The target is prefoldin subunit beta.

Target sequence: MNTEQQIQTLMLQKQNVQMQLAEVENALNELKSTKDDVYEIVGTIMVKKSKDELMSKLKDKQEILNLRLSRIEKQLDKLNKELEK

Starting binder sequence: SDLSVTYDPSSNTITVIAGPDVDVDDVLVEILRTMKENGLDTNGFRRAIMDGDPVGPIEVRLSEDAKRPVEFEIRMTLDDGSELIIRIEILPRN

The two are predicted to dock like this:
């Protein structure tokens, strides 16, 4: 895979990670405005979840996605500099 | 989907068992949460994601359509100098 193809692949990955970050941010904002516990649908059953547990998990997912985004951006910067040679 | 992450302090090893449809980000989140629950330093793991890229090996193995379980290890050095082993098994689709 040549450098230009690698850049295009990474840009698609970046878009996916950015979309997931937006979804996590929206979920966190909705949970902050919710005063009660929430329910998660697992197959045909509904499982009660604490707001704090879900927020903690979403914050951890946000951290992971931000780390992945940072790596993708570093890789893109490196590859773009290679094209300038 | 099936994802199990456990820590054994006697061997300083995290064991991951993942079904073939588990998202790589969920694997990474559960490893991070397991490390936090067990008081492990998470700086090395976060650094590995940024610099060492454990995501690639996990994503490749999850995308393979294997008929048998796939096993591999990721090793990292924590800030105190100890070595953490992450042993990963990906179950077949059958």
């Amino acid at each position: 895979m040549n450098t230009e193809q690698q850049i295009q692949t990474l840009m698609l990955q970046k878009q996916n990670v950015q979309m997931q970050l937006a979804e996590v941010e929206n979920a966190l904002n909705e949970l902050k405005s919710t005063k009660d516990d929430v329910y998660e649908i697992v197959g045909t059953i509904m499982v009660k979840k604490s707001k704090d547990e879900l927020m903690s998990k979403l914050k951890d997912k946000q951290e992971i996605l931000n780390l992945r985004l940072s790596r993708i951006e570093k890789q893109l910067d490196k590859l773009n500099k290679e094209l300038e040679k | 989907s099936d994802l199990s992450v456990t820590y054994d302090p006697s061997s300083n090893t995290i064991t991951v068992i993942a079904g073939p449809d588990v998202d790589v980000d969920d694997v990474l989140v559960e490893i991070l949460r397991t490390m936090k629950e067990n008081g492990l330093d998470t700086n090395g793991f976060r650094r590995a994601i940024m610099d060492g890229d454990p995501v690639g090996p996990i994503e490749v193995r999850l995308s393979e359509d294997a008929k048998r379980p796939v096993e591999f290890e990721i090793r990292m050095t924590l800030d105190d100098g100890s070595e953490l082993i992450i042993r990963i098994e990906i179950l077949p689709r059958n």

All structures and binding effects described here are computed predictions, and none has been measured.

## Trial 1

What does Asp23Gln + Leu28Trp + Met50Tyr do to the starting design? It ranks far lower, and the model finds no reliable placement for it. Originally, the binder's Asp23 grazes target Gln20, its Leu28 rests on target Ile64, and its Met50 lies against target Leu67 and Ser70. Two bulky rings may crowd this helical face, though no single substitution can be blamed.

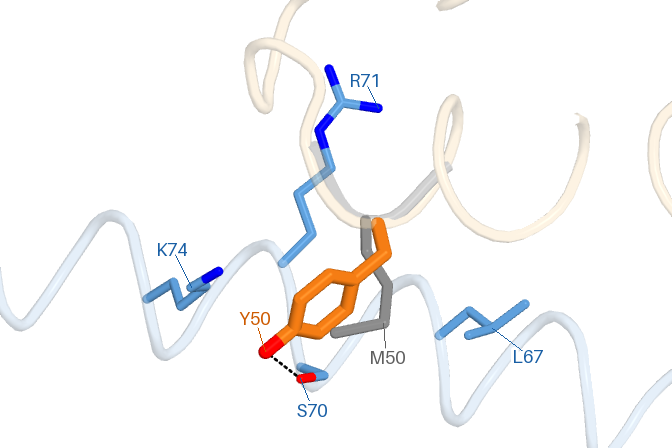
Binder Met50Tyr near target Leu67, Ser70, Arg71 and Lys74, with the old side chain gray, the new one orange and target residues blue. Throughout, dashed lines are the polar contacts of just the one model drawn; the text goes by what most predictions agree on, which may be fewer bonds.

## Trial 2

How does the starting design fare with Glu37Ala + Met50Leu + Gly56Glu? It is more likely to bind, by the model, and becomes the best design so far. Binder position 56, in helix 3, goes from no lasting contact to a salt bridge with target Arg71. Leu50, in binder helix 2, gives up target Ser70 but keeps Leu67, a natural hydrophobic partner. Binder position 37 has no stable contact either way. The new charge pair and the leucine are both plausible contributors.

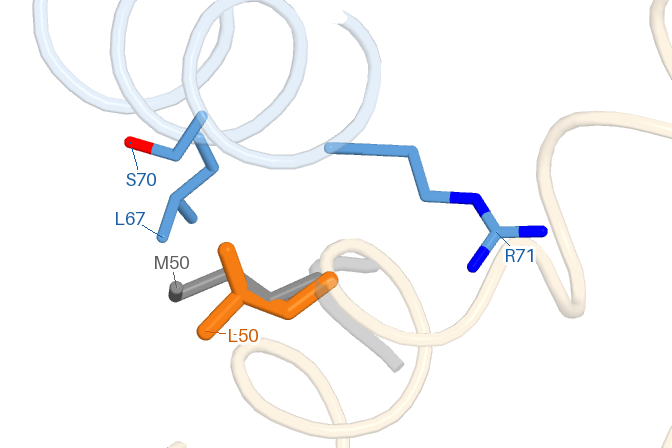
Binder Met50Leu beside target Leu67, Ser70 and Arg71.

## Trial 3

What follows from adding Arg33Trp + Leu50Val + Glu59Gln to the trial 2 design? The set is expected to hurt. Arg33, in binder helix 1, forms salt bridges with target Glu53 and Asp60 and hydrogen bonds with Ser56. Tryptophan lies against target Glu53, Ser56 and Lys57 but makes none of those bonds. The binder's neutral Gln59 also loses the bridge to target Arg68, while its Val50 meets target Leu67 and Lys74. The lost charge pairs probably outweigh the new packing.

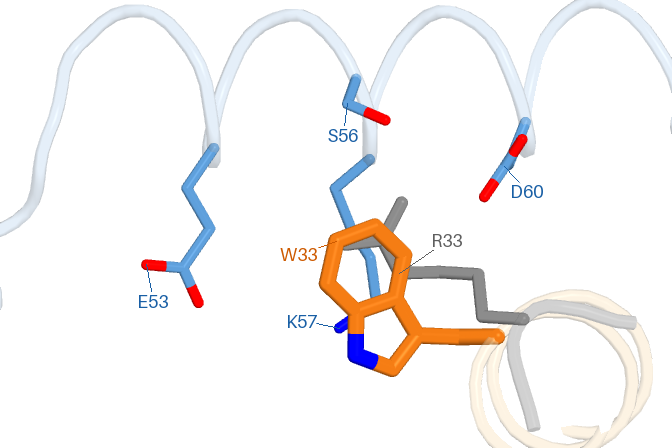
Binder Arg33Trp among target Glu53, Ser56, Lys57 and Asp60.

## Trial 4

Where does Val29Leu + Phe45Gln + Glu56Pro rank? It falls far below the best design so far, with no dependable predicted complex. The binder's Val29 normally nestles against target Asp60, Lys61 and Ile64, where leucine may be too long. Binder Phe45 only brushes target Ile64 but could support the binder's own fold. Proline at binder position 56 cannot pair with target Arg71 and may disturb helix 3.

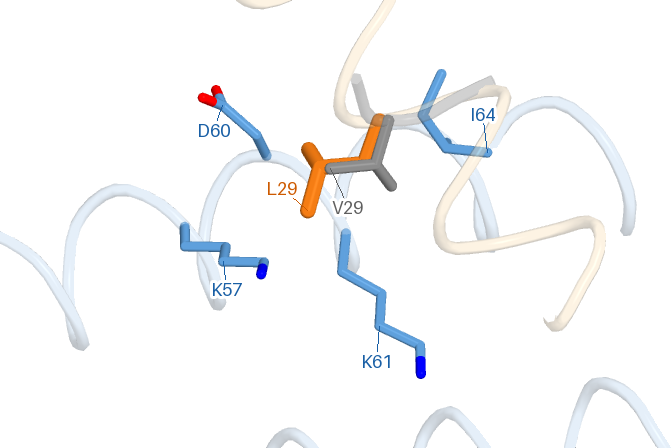
Binder Val29Leu, laid onto the earlier design's pose, near target Lys57, Asp60, Lys61 and Ile64.

## Trial 5

What is the effect of Leu50Tyr + Val55Asp + Glu59Gln? The variant is less likely to bind, by the model. The binder's Tyr50 meets target Ser70 instead of Leu67. Its Asp55 loses the contact valine made with target Arg68, despite having the opposite charge, and its Gln59 only skims that arginine. The hydrogen bond from the binder's Asp51 backbone to target Arg71 also disappears, suggesting that this whole end of the interface loosens.

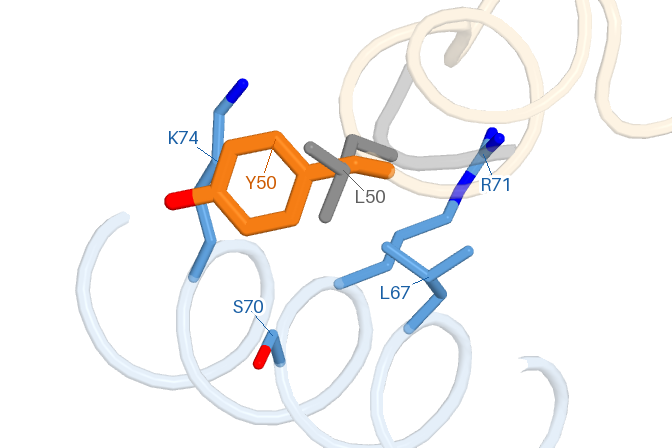
Binder Leu50Tyr beside target Leu67, Ser70, Arg71 and Lys74.

## Trial 6

How does Leu28Arg + Val29Ala + Leu50Tyr compare? It ranks far lower, and its position on the target is uncertain. Binder Leu28 and Val29 had covered target Ile64, with Leu50 on target Leu67. Arginine brings charge to this hydrophobic patch and alanine offers less surface, so poorer coverage is a reasonable explanation.

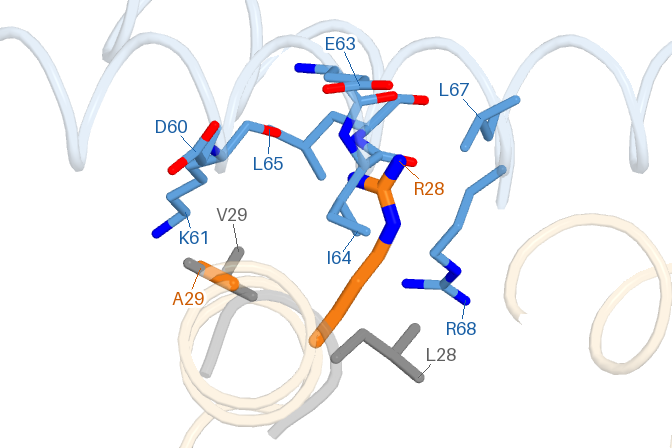
Binder Val29Ala and Leu28Arg, laid onto the earlier design's pose, near target Asp60, Lys61, Ile64, Leu65 and Arg68.

## Trial 7

Does Arg33Glu + Leu50Ala + Glu59Ser help or hurt? It is expected to hurt. The binder's Glu33 puts a negative charge close to target Asp60, replacing attraction with likely repulsion. Its Ala50 hardly reaches target Leu67 or Arg71, and its Ser59 loses hold of target Arg68. Salt bridges from binder Lys36 to target Glu63 and from binder Asp51 to target Lys74 go too.

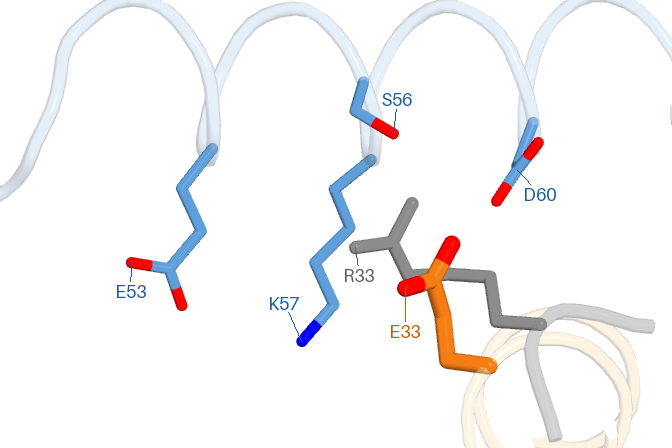
Binder Arg33Glu near target Glu53, Ser56, Lys57 and Asp60.

## Trial 8

What happens with Val29Arg + Glu59Lys + Pro69Ser? Binding becomes far less likely, by the model, which settles on no clear arrangement. Arginine puts a long, charged side chain where binder Val29 sat beside target Lys61 and Ile64. Lysine reverses the charge with which binder Glu59 paired with target Arg68. Both could repel the target, whereas binder Pro69, in a loop, had no regular contact to lose.

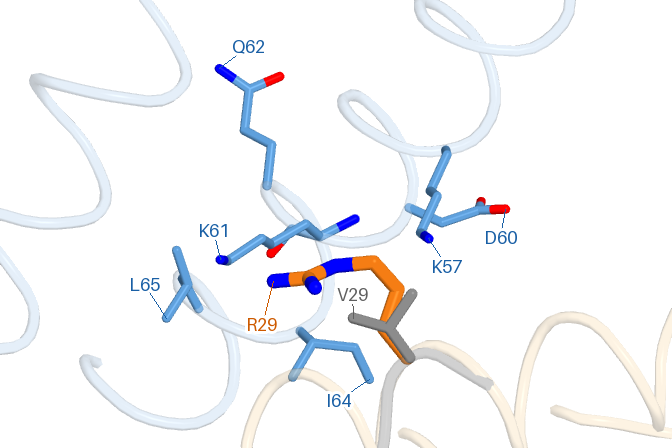
Binder Val29Arg, laid onto the earlier design's pose, near target Lys57, Asp60, Lys61, Gln62, Ile64 and Leu65.

## Trial 9

How does the design respond to Leu28Thr + Ile49Val + Glu56Val? It ranks about the same, and the trial 2 design stays in place. The binder's smaller Thr28 and Val49 still reach target Ile64 and Leu67, respectively. Its Val56 only grazes target Arg71, and the bridges from binder Lys36 to target Glu63 and binder Asp51 to target Lys74 are lost. These three charge pairs therefore seem dispensable here, unless the other substitutions compensate.

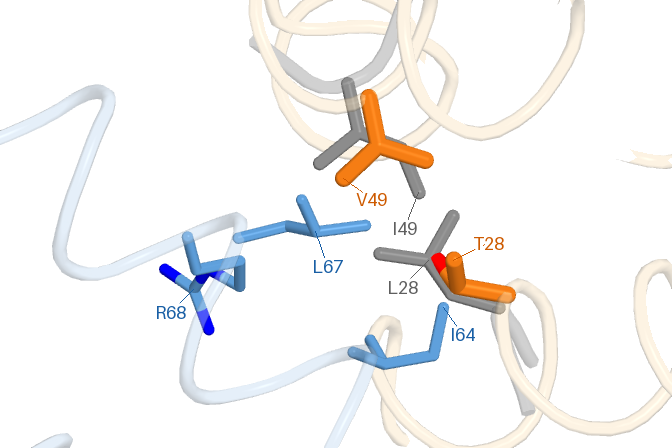
Binder Ile49Val and Leu28Thr against target Ile64, Leu67 and Arg68.

## Trial 10

What comes of Asp26Glu + Glu30Arg + Arg33Tyr? The set is expected to hurt greatly. All three positions in binder helix 1 lose their stable contacts: Asp26 had paired with target Lys61, Glu30 with target Lys57, and Arg33 with target Glu53 and Asp60. Even Glu26, which keeps its charge, forms no bridge. This stretch appears to need opposite charges in the proper places.

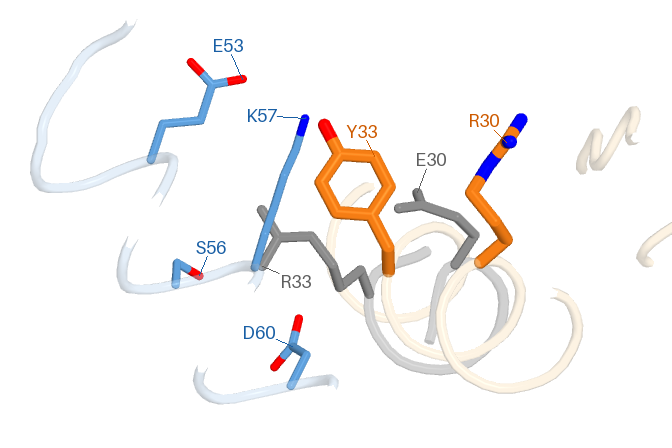
Binder Arg33Tyr and Glu30Arg near target Glu53, Ser56, Lys57 and Asp60.

## Trial 11

Where does Leu50Met + Gly52Ala + Glu56Asp leave the design? It ranks far lower. Yet the binder's Met50 still meets target Leu67, its Asp56 still bridges to target Arg71, and its Ala52 lies more fully against Arg71 than glycine did. The notable loss is the binder's Asp51 backbone hydrogen bond to that arginine. The loop at 52 may need glycine's flexibility, but the contacts do not explain so large a drop.

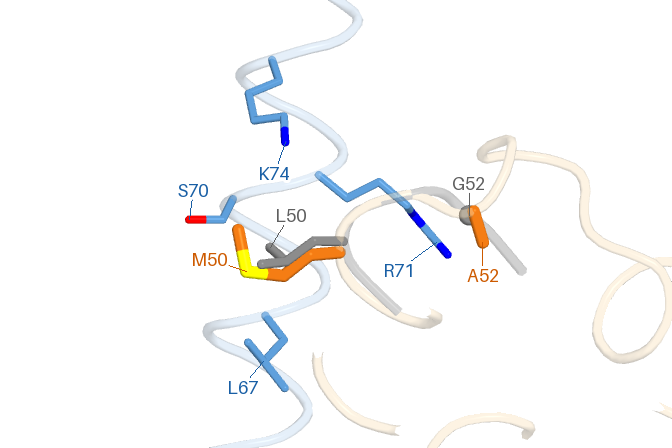
Binder Leu50Met and Gly52Ala beside target Leu67, Ser70, Arg71 and Lys74.

## Trial 12

What does the model make of Phe45Leu + Ile49Lys + Glu56Tyr? It finds the variant far less likely to bind and cannot place it reliably. Lysine puts a charge where binder Ile49 covered target Leu67, and tyrosine cannot reproduce binder Glu56's bridge to target Arg71. Trial 9 tolerated losing that bridge, so suspicion falls on Lys49, the bulk of Tyr56 or the loss of the binder's Phe45 ring.

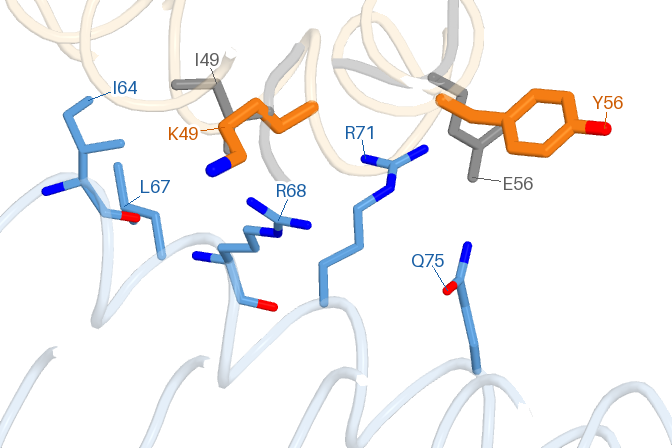
Binder Ile49Lys and Glu56Tyr near target Ile64, Leu67, Arg68, Arg71 and Gln75.

## Trial 13

How does Arg46Gly + Leu50Pro + Glu56Val fare? It ranks far lower, with no convincing complex. The binder's Arg46 had bridged to target Glu63 and, like Leu50, leaned on target Leu67. Glycine and proline remove those side chains, and both tend to destabilize helices. Since Glu56Val was tolerated in trial 9, the two substitutions in binder helix 2 are the likelier cause.

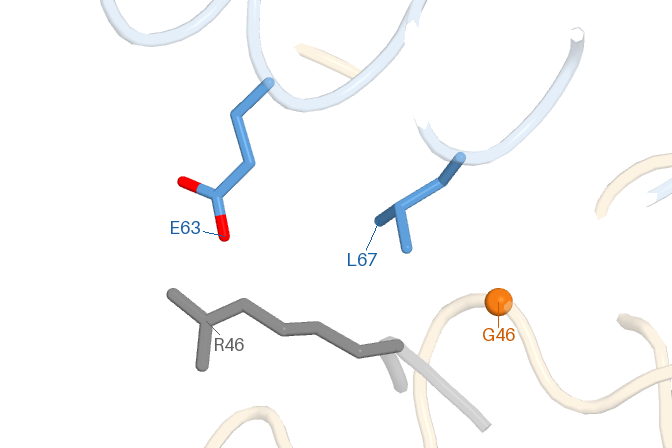
Binder Arg46Gly, laid onto the earlier design's pose, near target Glu63 and Leu67.

## Trial 14

What is the result of Asp2Tyr + Asp53Gly + Val55Ala? The set is expected to help, and this variant becomes the best design so far. Binder positions 2 and 53 have no lasting target contact before or after, and Ala55 rests on target Arg68 as valine did. The gains appear elsewhere: binder Leu28 and Ile49 now also meet Arg68, and binder Asp23 hydrogen bonds to target Gln20. The smaller alanine may let the surfaces settle closer, though its effect is not isolated. The bridges from binder Lys36 to target Glu63 and binder Asp51 to target Lys74 are lost, again suggesting they are optional.

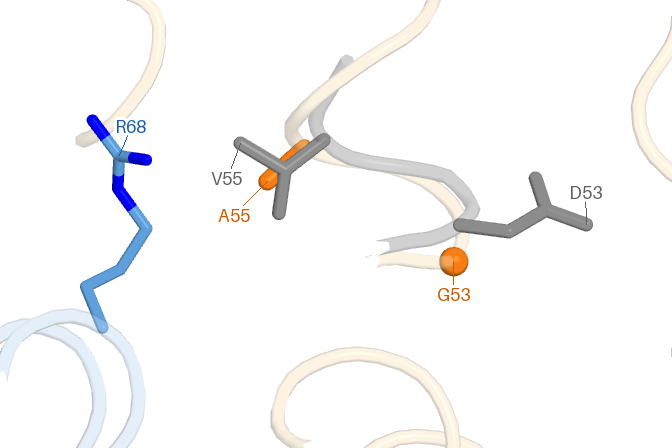
Binder Val55Ala and Asp53Gly with target Arg68.

## Trial 15

How does the trial 14 design take Val29Thr + Arg33Glu + Ile49Arg? It becomes far less likely to bind, by the model, and has no trustworthy placement. Threonine adds polarity where binder Val29 met target Ile64, and binder Glu33 would face the like-charged target Asp60. Arginine replaces binder Ile49's hydrophobic contact with target Leu67 and brings positive charge near target Arg68. Each is a plausible mismatch.

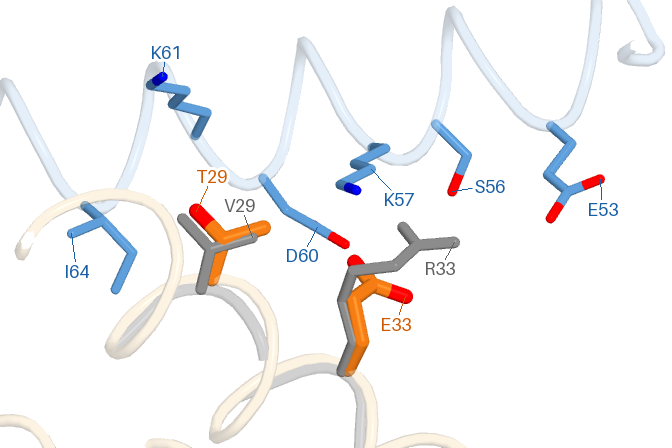
Binder Arg33Glu and Val29Thr, laid onto the earlier design's pose, near target Glu53, Ser56, Lys57, Asp60, Lys61 and Ile64.

## Trial 16

What does Leu50Met + Ala55Val + Glu56Gly do? It ranks lower than the best design so far. All three binder positions return to their starting residues. Met50 lies on target Leu67 and Ser70, Val55 only brushes target Arg68, and Gly56 loses both the bridge to target Arg71 and a hydrogen bond to target Gln75. The contacts gained in trial 14 vanish even though binder Tyr2 and Gly53 remain, so those two residues are not enough to produce them.

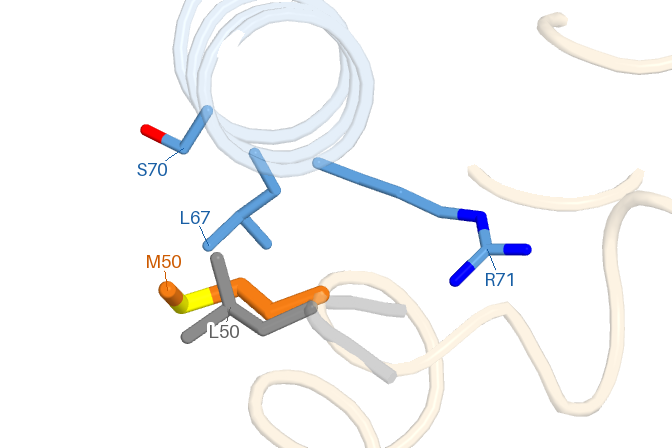
Binder Leu50Met beside target Leu67, Ser70 and Arg71.

## Trial 17

What is expected of Val29Ile + Arg33Glu + Arg46Gly? It is expected to hurt badly, and no reliable complex emerges. The binder loses the two arginines that paired with target Asp60 and Glu63, while isoleucine adds bulk at Val29's site against target Ile64. Weakening the hold of both helices at once may explain the outcome.

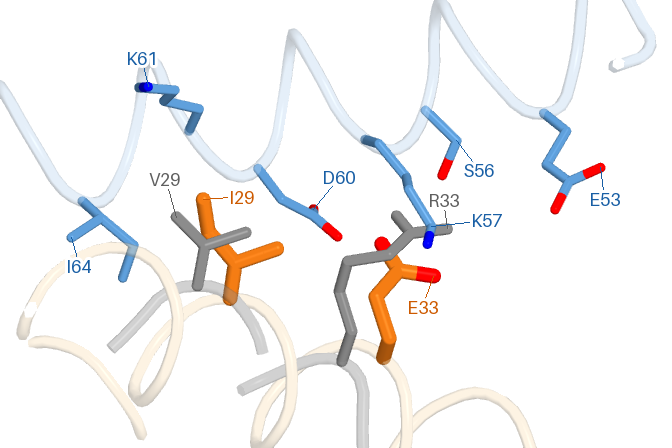
Binder Arg33Glu and Val29Ile near target Glu53, Ser56, Lys57, Asp60, Lys61 and Ile64.

## The best design

The trial 14 design is the best overall, carrying Asp2Tyr + Glu37Ala + Met50Leu + Asp53Gly + Val55Ala + Gly56Glu. It ranks far higher than the start, and its interface is predicted with confidence.

Final binder sequence: SYLSVTYDPSSNTITVIAGPDVDVDDVLVEILRTMKANGLDTNGFRRAILDGGPAEPIEVRLSEDAKRPVEFEIRMTLDDGSELIIRIEILPRN

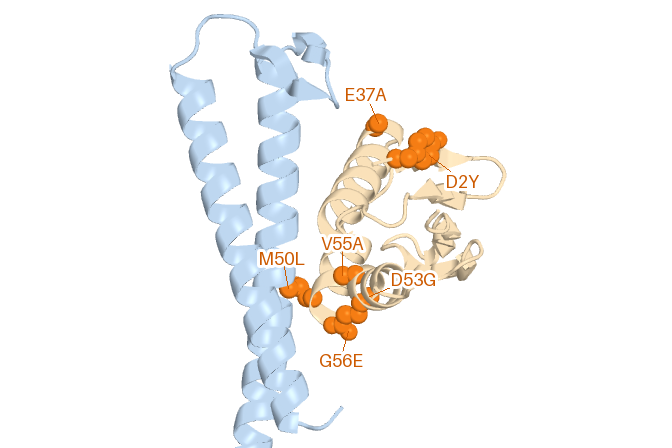
The whole final complex, with the target pale blue, the binder pale orange and side chains that differ from the start as orange spheres.

## What this target wants

The predictions favor modestly sized hydrophobic side chains over target Ile64 and Leu67: the binder's Leu28, Val29 and Leu32 on the first, and Ile49 and Leu50 on the second. Threonine at 28 and valine at 49 are tolerated together. Every variant that replaces Val29 ranks far lower, although always alongside other substitutions.

Around this patch, the predictions favor complementary charges. The binder's Arg33 and Lys36 meet target Asp60, and its Arg46 meets target Glu63. Its Asp26 and Glu30 pair with target Lys61 and Lys57, and its Asp25 and Glu59 with target Arg68. A small residue at binder position 55 seems to suit Arg68, while target Arg71 takes a hydrogen bond from the binder's Asp51 backbone and a useful-looking but apparently optional bridge from Glu56.

The predictions discourage large rings or new charges over the hydrophobic patch, replacing binder Arg33 or Glu59, and putting glycine or proline at binder positions 46 and 50. Because the substitutions came in groups, each of these preferences remains an inference.